Scientist: The target is a histidine triad nucleotide-binding protein from Candidatus Terrybacteria: MACLFCRIARKETDTEIIAEVSEAVAFRDIQPKAPIHILIVPRRHLSSLADTTARDRELLGTLLDFSREVAASLGLQDRGYKVAINVGRGGGQVIEHLHLHLLGGWQQGPGTLDV

The starting design is an 83-residue minibinder: GLERLLDEAERAAAEFGMDPEDARRAARRYAEEARSARTPEELARLRLARDIFEGMRRGFERQGEPDSPEGRYARVILAVIDQ

Predicted structure:
Amino acid sequence: MACLFCRIARKETDTEIIAEVSEAVAFRDIQPKAPIHILIVPRRHLSSLADTTARDRELLGTLLDFSREVAASLGLQDRGYKVAINVGRGGGQVIEHLHLHLLGGWQQGPGTLDV
Amino acid sequence: GLERLLDEAERAAAEFGMDPEDARRAARRYAEEARSARTPEELARLRLARDIFEGMRRGFERQGEPDSPEGRYARVILAVIDQ
Repeated sequence: MACLFCRIARKETDTEIIAEVSEAVAFRDIQPKAPIHILIVPRRHLSSLADTTARDRELLGTLLDFSREVAASLGLQDRGYKVAINVGRGGGQVIEHLHLHLLGGWQQGPGTLDV
Repeated sequence: GLERLLDEAERAAAEFGMDPEDARRAARRYAEEARSARTPEELARLRLARDIFEGMRRGFERQGEPDSPEGRYARVILAVIDQ
């Protein structure tokens, strides 16, 4: 069975892709935990950060750089934003496809936000 | 004019919880960048921003919520960039 995030990255769902690079897509979280909550998702299926190896270093760098560019384009660079990765059930990961949470836009900041 | 668009960005942002002063500053920066972008890198950054806000606008429209605060904010930023 194809995972949801793979299907989104292939544009096989109604989810609007708001930005993309050759290796990754960005789209809004449907249950946002911040005024702006974007998911950054590699097109290649990796179950979690824990399943990556040194061979994935360039991809991981691309995901972080892409997150920075999306955040800047959304106007978050001055006040700042949070990039978070949930790893495994114990880290709160629900969908078993590597994804970064880009969170920002708070008037007073996140405090002790759990994503 | 520009000031009216900045006021609208501020109001829409406040409705979905974004800091209104940050939203106004960002909108003003887009207006400045749209007037002054000349290098390939500057133009590419402006195109990326435009594409992102267009994607947000389309996403809310597709969900049947084109006039949500976030959708209105996206439309205002697009108007600022396209002026």

Where do they meet?

Colleague: The binder's second and third helices cover a hydrophobic patch formed by target Ile18, Ala19, Val70 and Leu74. Target Asp14, Glu16 and Arg28 lie to one side, and Asp78, Arg79 and the Gly105 loop to the other. All structures and effects here are computed predictions, not measurements.

Scientist: Binder Arg62 pairs with target Glu16 and hydrogen-bonds to the Asp14 backbone. What does Arg62 to Lys do?

Colleague: It is expected to help, and this candidate becomes the parent sequence. Lysine keeps the Glu16 salt bridge but loses Asp14 in this model, so the contacts don't explain the gain.

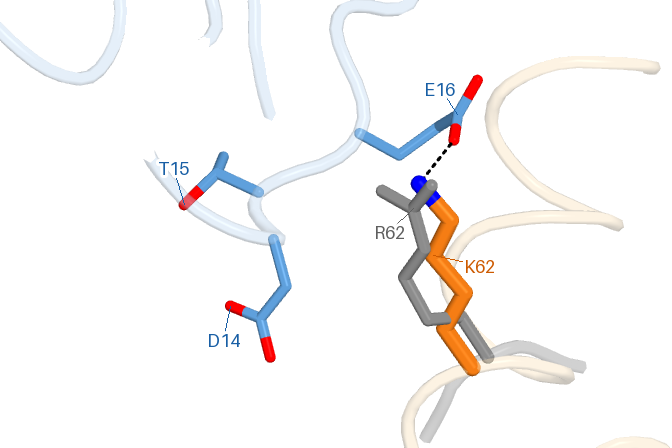
Arg62 to Lys near Asp14 and Glu16, with the old side chain gray, the new one orange and target residues blue. Here and below, any dashes link polar atoms that lie close in one sampled model; the discussion ignores those that don't recur across predictions.

Scientist: And Phe53 to Asn, where the ring rests on target Leu74?

Colleague: That should help too, and is kept. Asparagine hydrogen-bonds to the target's Ser73 backbone while binder Ile52 settles against Ser73, perhaps securing the end of that target helix.

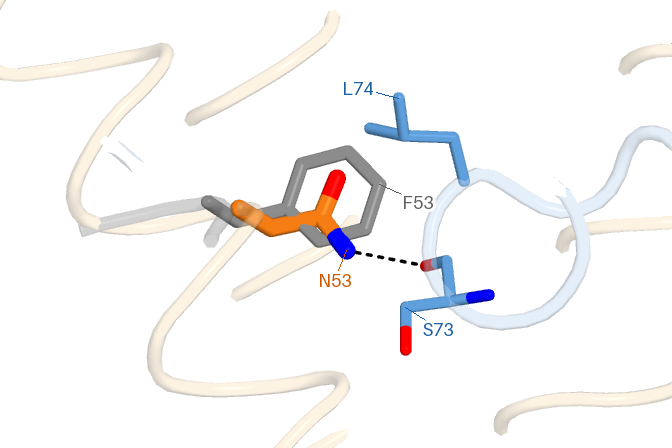
Phe53 to Asn beside target Ser73 and Leu74.

Scientist: Binder Gln63 hydrogen-bonds to target Arg28. What about Gln63 to Arg?

Colleague: Expect it to hurt badly. Two positive charges now sit close together, and their repulsion probably outweighs a new salt bridge from binder Glu70 to Arg28.

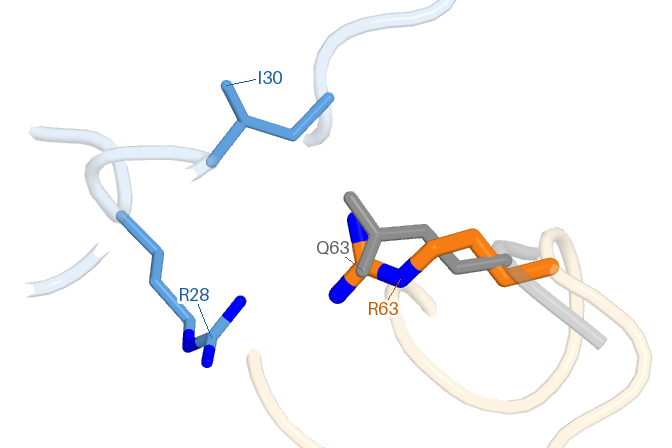
Gln63 to Arg near target Arg28 and Ile30.

Scientist: Binder Phe60 lies against that same arginine. How does Phe60 to Asp fare?

Colleague: It is expected to hurt severely, leaving no reliable binding pose. An opposite charge apparently cannot replace a broad ring against Arg28.

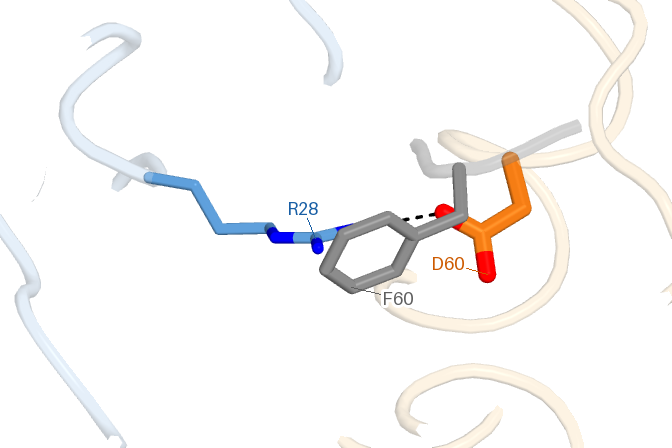
Phe60 to Asp beside target Arg28.

Scientist: Take Gly55 to Pro, Arg58 to Tyr, Gly59 to Pro and Phe60 to His. The glycines graze the target, Arg58 pairs with its Glu16, and Phe60 covers its Arg28.

Colleague: Together they should hurt greatly, and the model cannot place the binder confidently. Prolines may break the third helix, though no mutation is isolated.

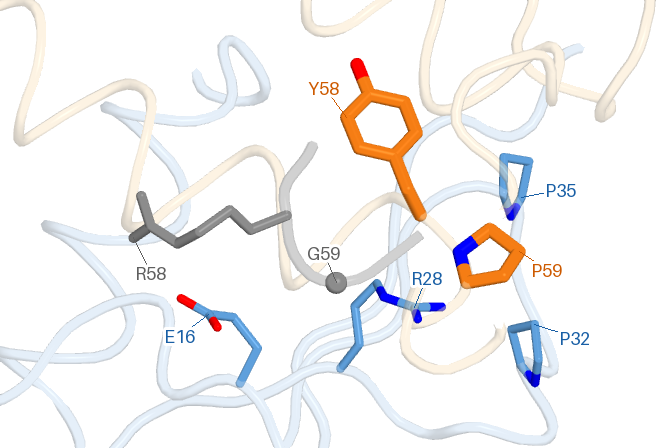
Arg58 to Tyr and Gly59 to Pro, overlaid on the parent's pose near target Glu16 and Arg28.

Scientist: What about Phe60 to Tyr, again against target Arg28?

Colleague: This one is expected to help and carries forward. The ring stays on Arg28, binder Gly59 adds a backbone hydrogen bond to it, and Gln63 reaches target Ile30. Tyrosine plausibly preserves the ring's attraction to the cation while seating the helix better.

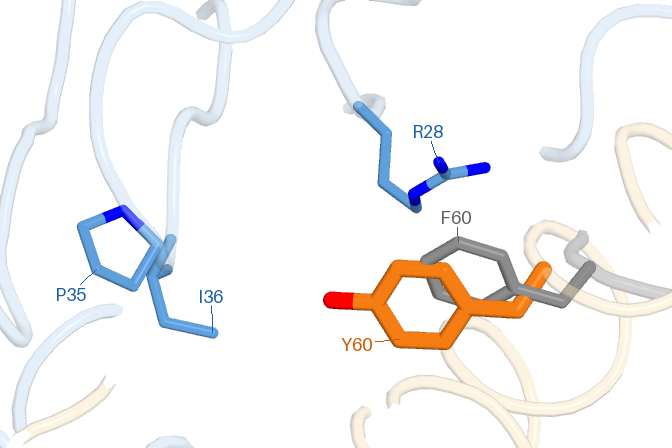
Phe60 to Tyr with target Arg28, Pro35 and Ile36.

Scientist: Binder Ala26 only brushes target Gly75. Suppose we take Ala26 to His?

Colleague: The prediction is that it hurts. Histidine contacts target Leu74 and hydrogen-bonds to the Ser73 and Gly75 backbone, but binder Tyr30 loses its bonds to those residues. In this setting it may merely displace a neighbor.

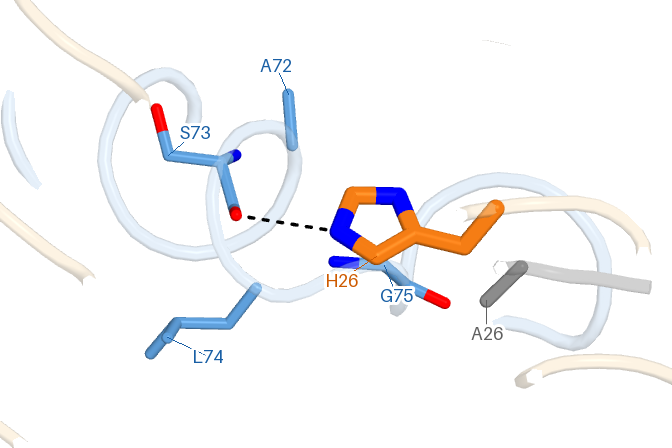
Ala26 to His beside target Ser73, Leu74 and Gly75.

Scientist: Consider Phe16 to Glu, Arg29 to His, Tyr30 to His and Gly55 to Ser. The originals respectively touch target Pro35, pair with Asp78, bond to the Ser73 and Gly75 backbone, and skim Ile18.

Colleague: They are expected to hurt heavily, with no dependable pose. Hydrophobic packing and a salt bridge are put at risk together, so blame can't be assigned.

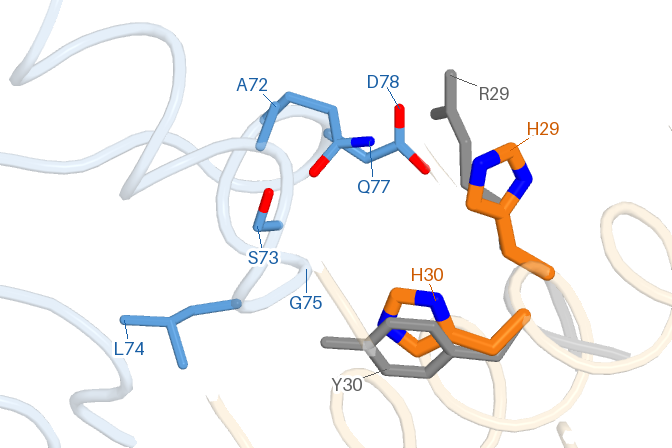
Tyr30 to His and Arg29 to His, overlaid on the parent's pose near target Ser73, Gly75 and Asp78.

Scientist: And Phe16 to Trp, Pro20 to Lys, Tyr30 to Phe and Lys62 to Arg? Those residues meet target Pro35, Gln107, the backbone around Ser73, and Asp14 and Glu16, respectively.

Colleague: That set should hurt a lot. Trp16 adds target Ile36 and Arg62 holds Glu16, but Lys20 leaves Gln107, Phe30 cannot hydrogen-bond, and the Asp14 bond disappears. Any of these losses could contribute.

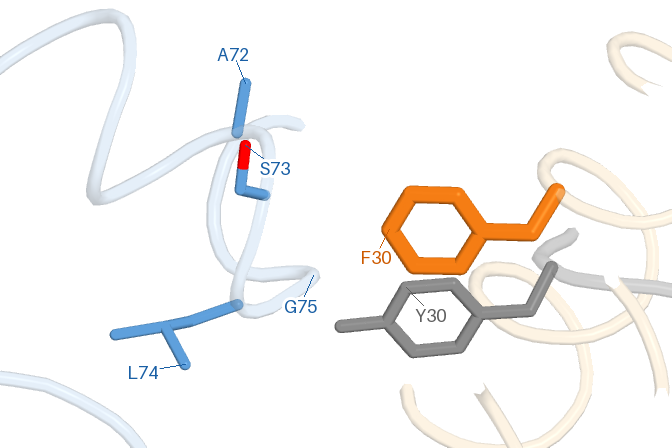
Tyr30 to Phe near target Ser73 and Gly75.

Scientist: What if Ala26 to His comes with Asn53 to Tyr? Alanine is barely against target Gly75, and asparagine bonds to the Ser73 backbone.

Colleague: The pair is expected to help, giving a new parent sequence. His26 bonds to the Ser73 backbone, both new rings contact Leu74, and binder Tyr60 gains a hydrogen bond to Arg28. Since histidine alone was unfavorable, Tyr53 makes the difference here, perhaps by covering Leu74 while histidine takes over the backbone bond.

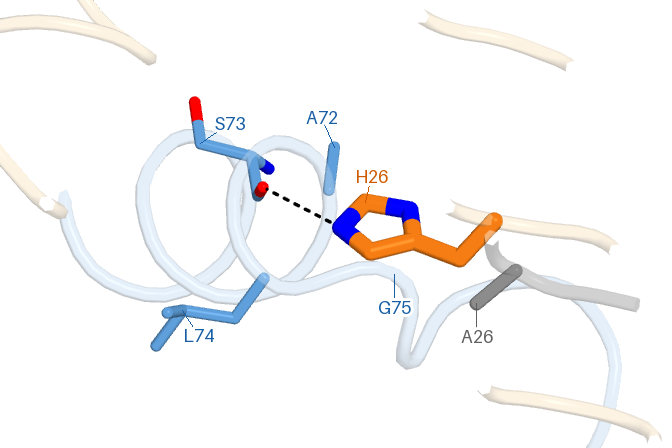
Ala26 to His with target Ser73, Leu74 and Gly75.

Scientist: How about Asp22 to Ala, His26 to Leu, Arg58 to Asn and Tyr60 to Gln? They currently engage target Arg79, Ser73, Glu16 and Arg28, respectively.

Colleague: They should hurt sharply, and no convincing complex emerges. Removing salt bridges and rings across the interface is probably too much at once.

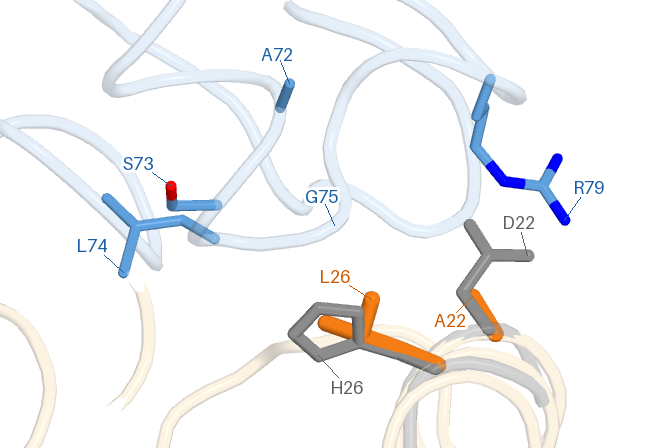
His26 to Leu and Asp22 to Ala, overlaid on the parent's pose near target Ser73, Leu74 and Arg79.

Scientist: Binder Val76, in the fourth helix, has no lasting target contact. Does Val76 to Thr matter?

Colleague: It is expected to hurt considerably. Threonine also stays clear of the target, but binder Ile52 loses target Val70. The more polar residue may disturb the binder's own packing, though the contacts can't establish that.

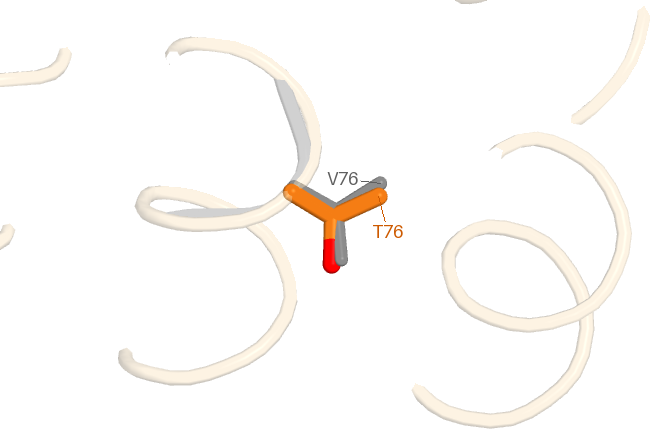
Val76 to Thr, with the old binder overlaid on the new pose and no target residue close enough to draw.

Scientist: Binder Met56 nestles against target Ile18 and Arg28. What of Met56 to Leu?

Colleague: On its own it should hurt badly, as the pose becomes uncertain. Branched leucine may fit these particular surroundings less easily than flexible methionine.

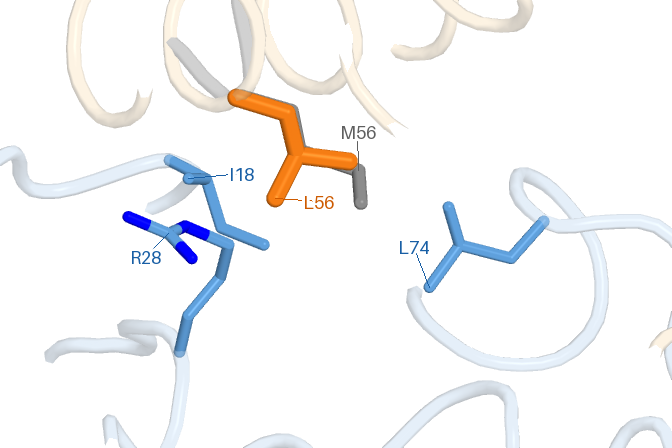
Met56 to Leu, overlaid on the parent's pose near target Ile18, Arg28 and Leu74.

Scientist: And His26 to Glu with Gly55 to Ala? Histidine sits on target Ser73 through Gly75, while glycine grazes Glu16 and Ile18.

Colleague: Expect them to hurt greatly. The binder docks differently, with Glu26 just reaching target Ile30 and Gln31 and Ala55 making no regular contact. Either charge near Leu74 or crowding near Ile18 could be responsible.

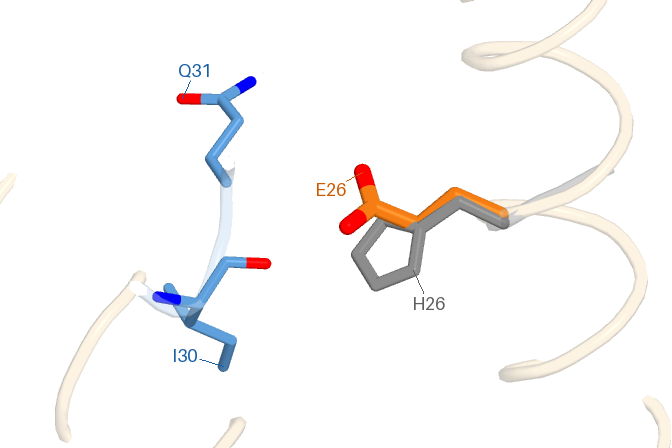
His26 to Glu near target Ile30 and Gln31, with the old binder overlaid on the new pose.

Scientist: Binder Lys62 now holds target Glu16 and the Asp14 backbone. What does Lys62 to Ala do?

Colleague: It is expected to hurt substantially. Alanine reaches neither, suggesting that this acidic loop needs a long, positive partner.

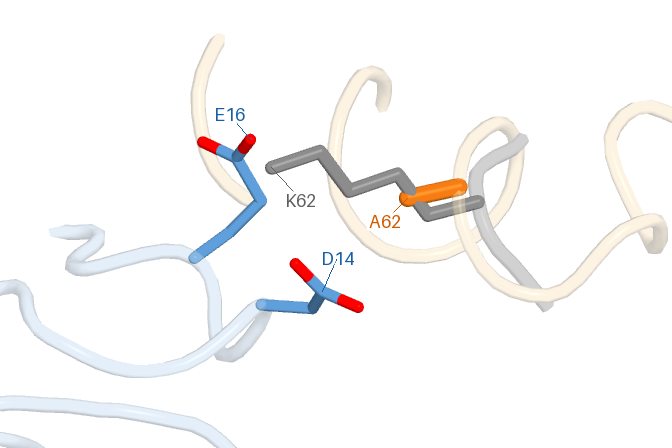
Lys62 to Ala near target Asp14 and Glu16.

Scientist: Binder Asp19 pairs with target Arg79, touches Gln107 and bonds backbone to backbone with Gly105. And Asp19 to Ser?

Colleague: It should make little difference, so the parent sequence stays. Serine hydrogen-bonds to Arg79 and keeps the other contacts, so the charge seems dispensable here.

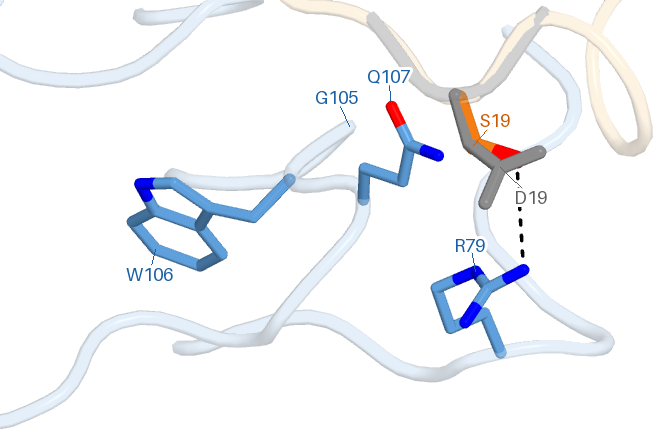
Asp19 to Ser with target Arg79, Gly105 and Gln107.

Scientist: Consider Tyr30 to Leu, Asp51 to Gln, Met56 to Leu and Glu70 to Gln. Tyr30 bonds to target Ser73, Asp51 skims Ile18, Met56 contacts Ile18 and Arg28, and Glu70 has no steady partner.

Colleague: The combination is expected to help, and all four are kept. Leu56 retains methionine's partners, Gln51 brushes target Ile18 through Glu20, and Leu30 and Gln70 stay off the target. Tyr60 loses its hydrogen bond, and the contacts don't explain the gain. Leucine at 56 evidently depends on its surroundings.

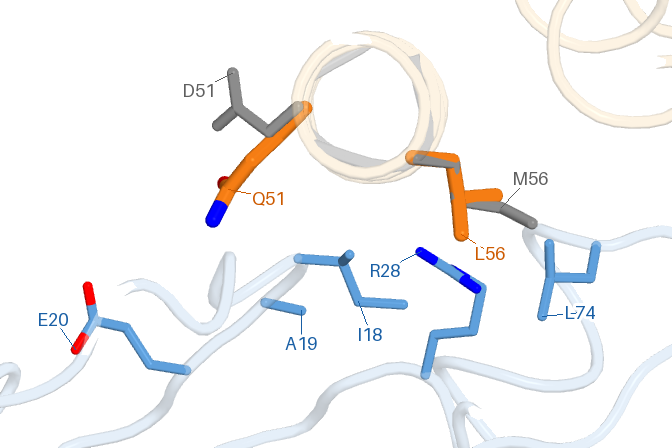
Met56 to Leu and Asp51 to Gln near target Ile18, Glu20 and Arg28.

Scientist: What about Phe16 to Ile, Gln51 to Trp, Tyr53 to Leu and Lys62 to Arg? The originals meet target Pro35, the fringe of Ile18, Leu74, and Asp14 and Glu16, respectively.

Colleague: They should hurt severely, with no trustworthy pose. Lost rings or tryptophan's bulk might be the cause, but these can't be separated.

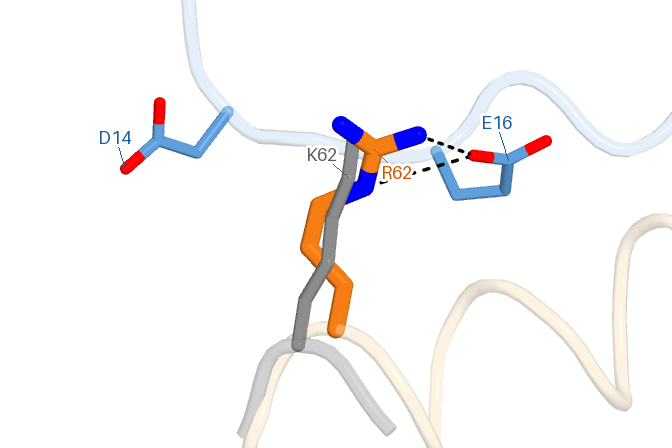
Lys62 to Arg near target Asp14 and Glu16.

Scientist: And Asp19 to Ser, Asp22 to Met, Gln51 to Arg and Tyr53 to Phe? Both aspartates pair with target Arg79, Gln51 grazes Glu20, and Tyr53 covers Leu74.

Colleague: Essentially no change is expected, and the parent sequence stands. Met22 lies on Arg79 and Gly105, Phe53 keeps Leu74, and Arg51 pairs with Glu20. The new contacts may offset the lost salt bridges to Arg79.

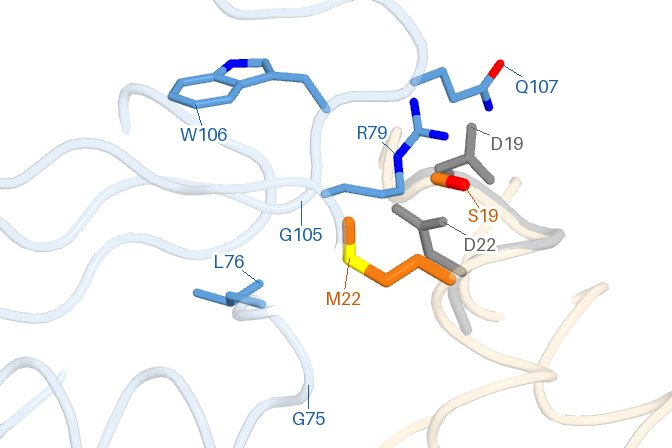
Asp19 to Ser and Asp22 to Met near target Arg79, Gly105 and Gln107.

Scientist: Which design comes out best?

Colleague: The one carrying His26, Leu30, Gln51, Tyr53, Leu56, Tyr60, Lys62 and Gln70, with a confidently modelled interface predicted to be far better than the start: GLERLLDEAERAAAEFGMDPEDARRHARRLAEEARSARTPEELARLRLARQIYEGLRRGYEKQGEPDSPQGRYARVILAVIDQ

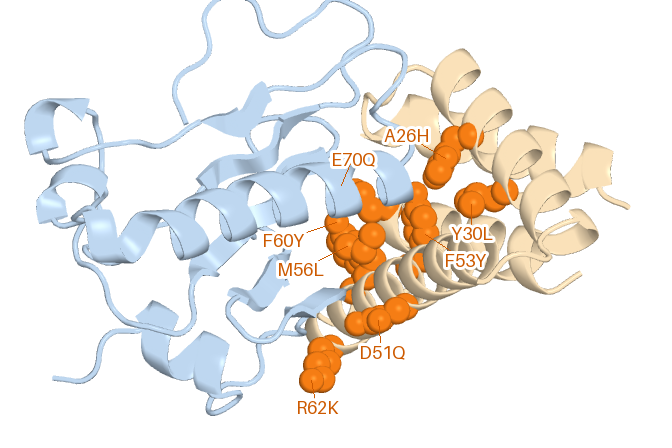
The final complex, with the target pale blue, the binder pale orange and changed side chains as orange spheres.

Scientist: So what does this target want?

Colleague: The predictions favor hydrophobic cover from binder Ile52, Tyr53 and position 56 over the target's Ile18 and Leu74 patch, with His26, alongside Tyr53, bonding to the Ser73 backbone. Target Arg28 suits an aromatic ring at 60, preferably tyrosine, and neutral glutamine at 63. Target Glu16 suits positive residues at 58 and especially 62. Binder Phe16 and Arg29 keep their contacts with Pro35 and Asp78, though neither is varied alone, while the partners of Arg79 look more adaptable.

The predictions argue against positive charge at 63, aspartate at 60, alanine at 62, threonine at 76 and probably prolines in the third helix. They favor His26 and Leu56 only with the right accompanying mutations.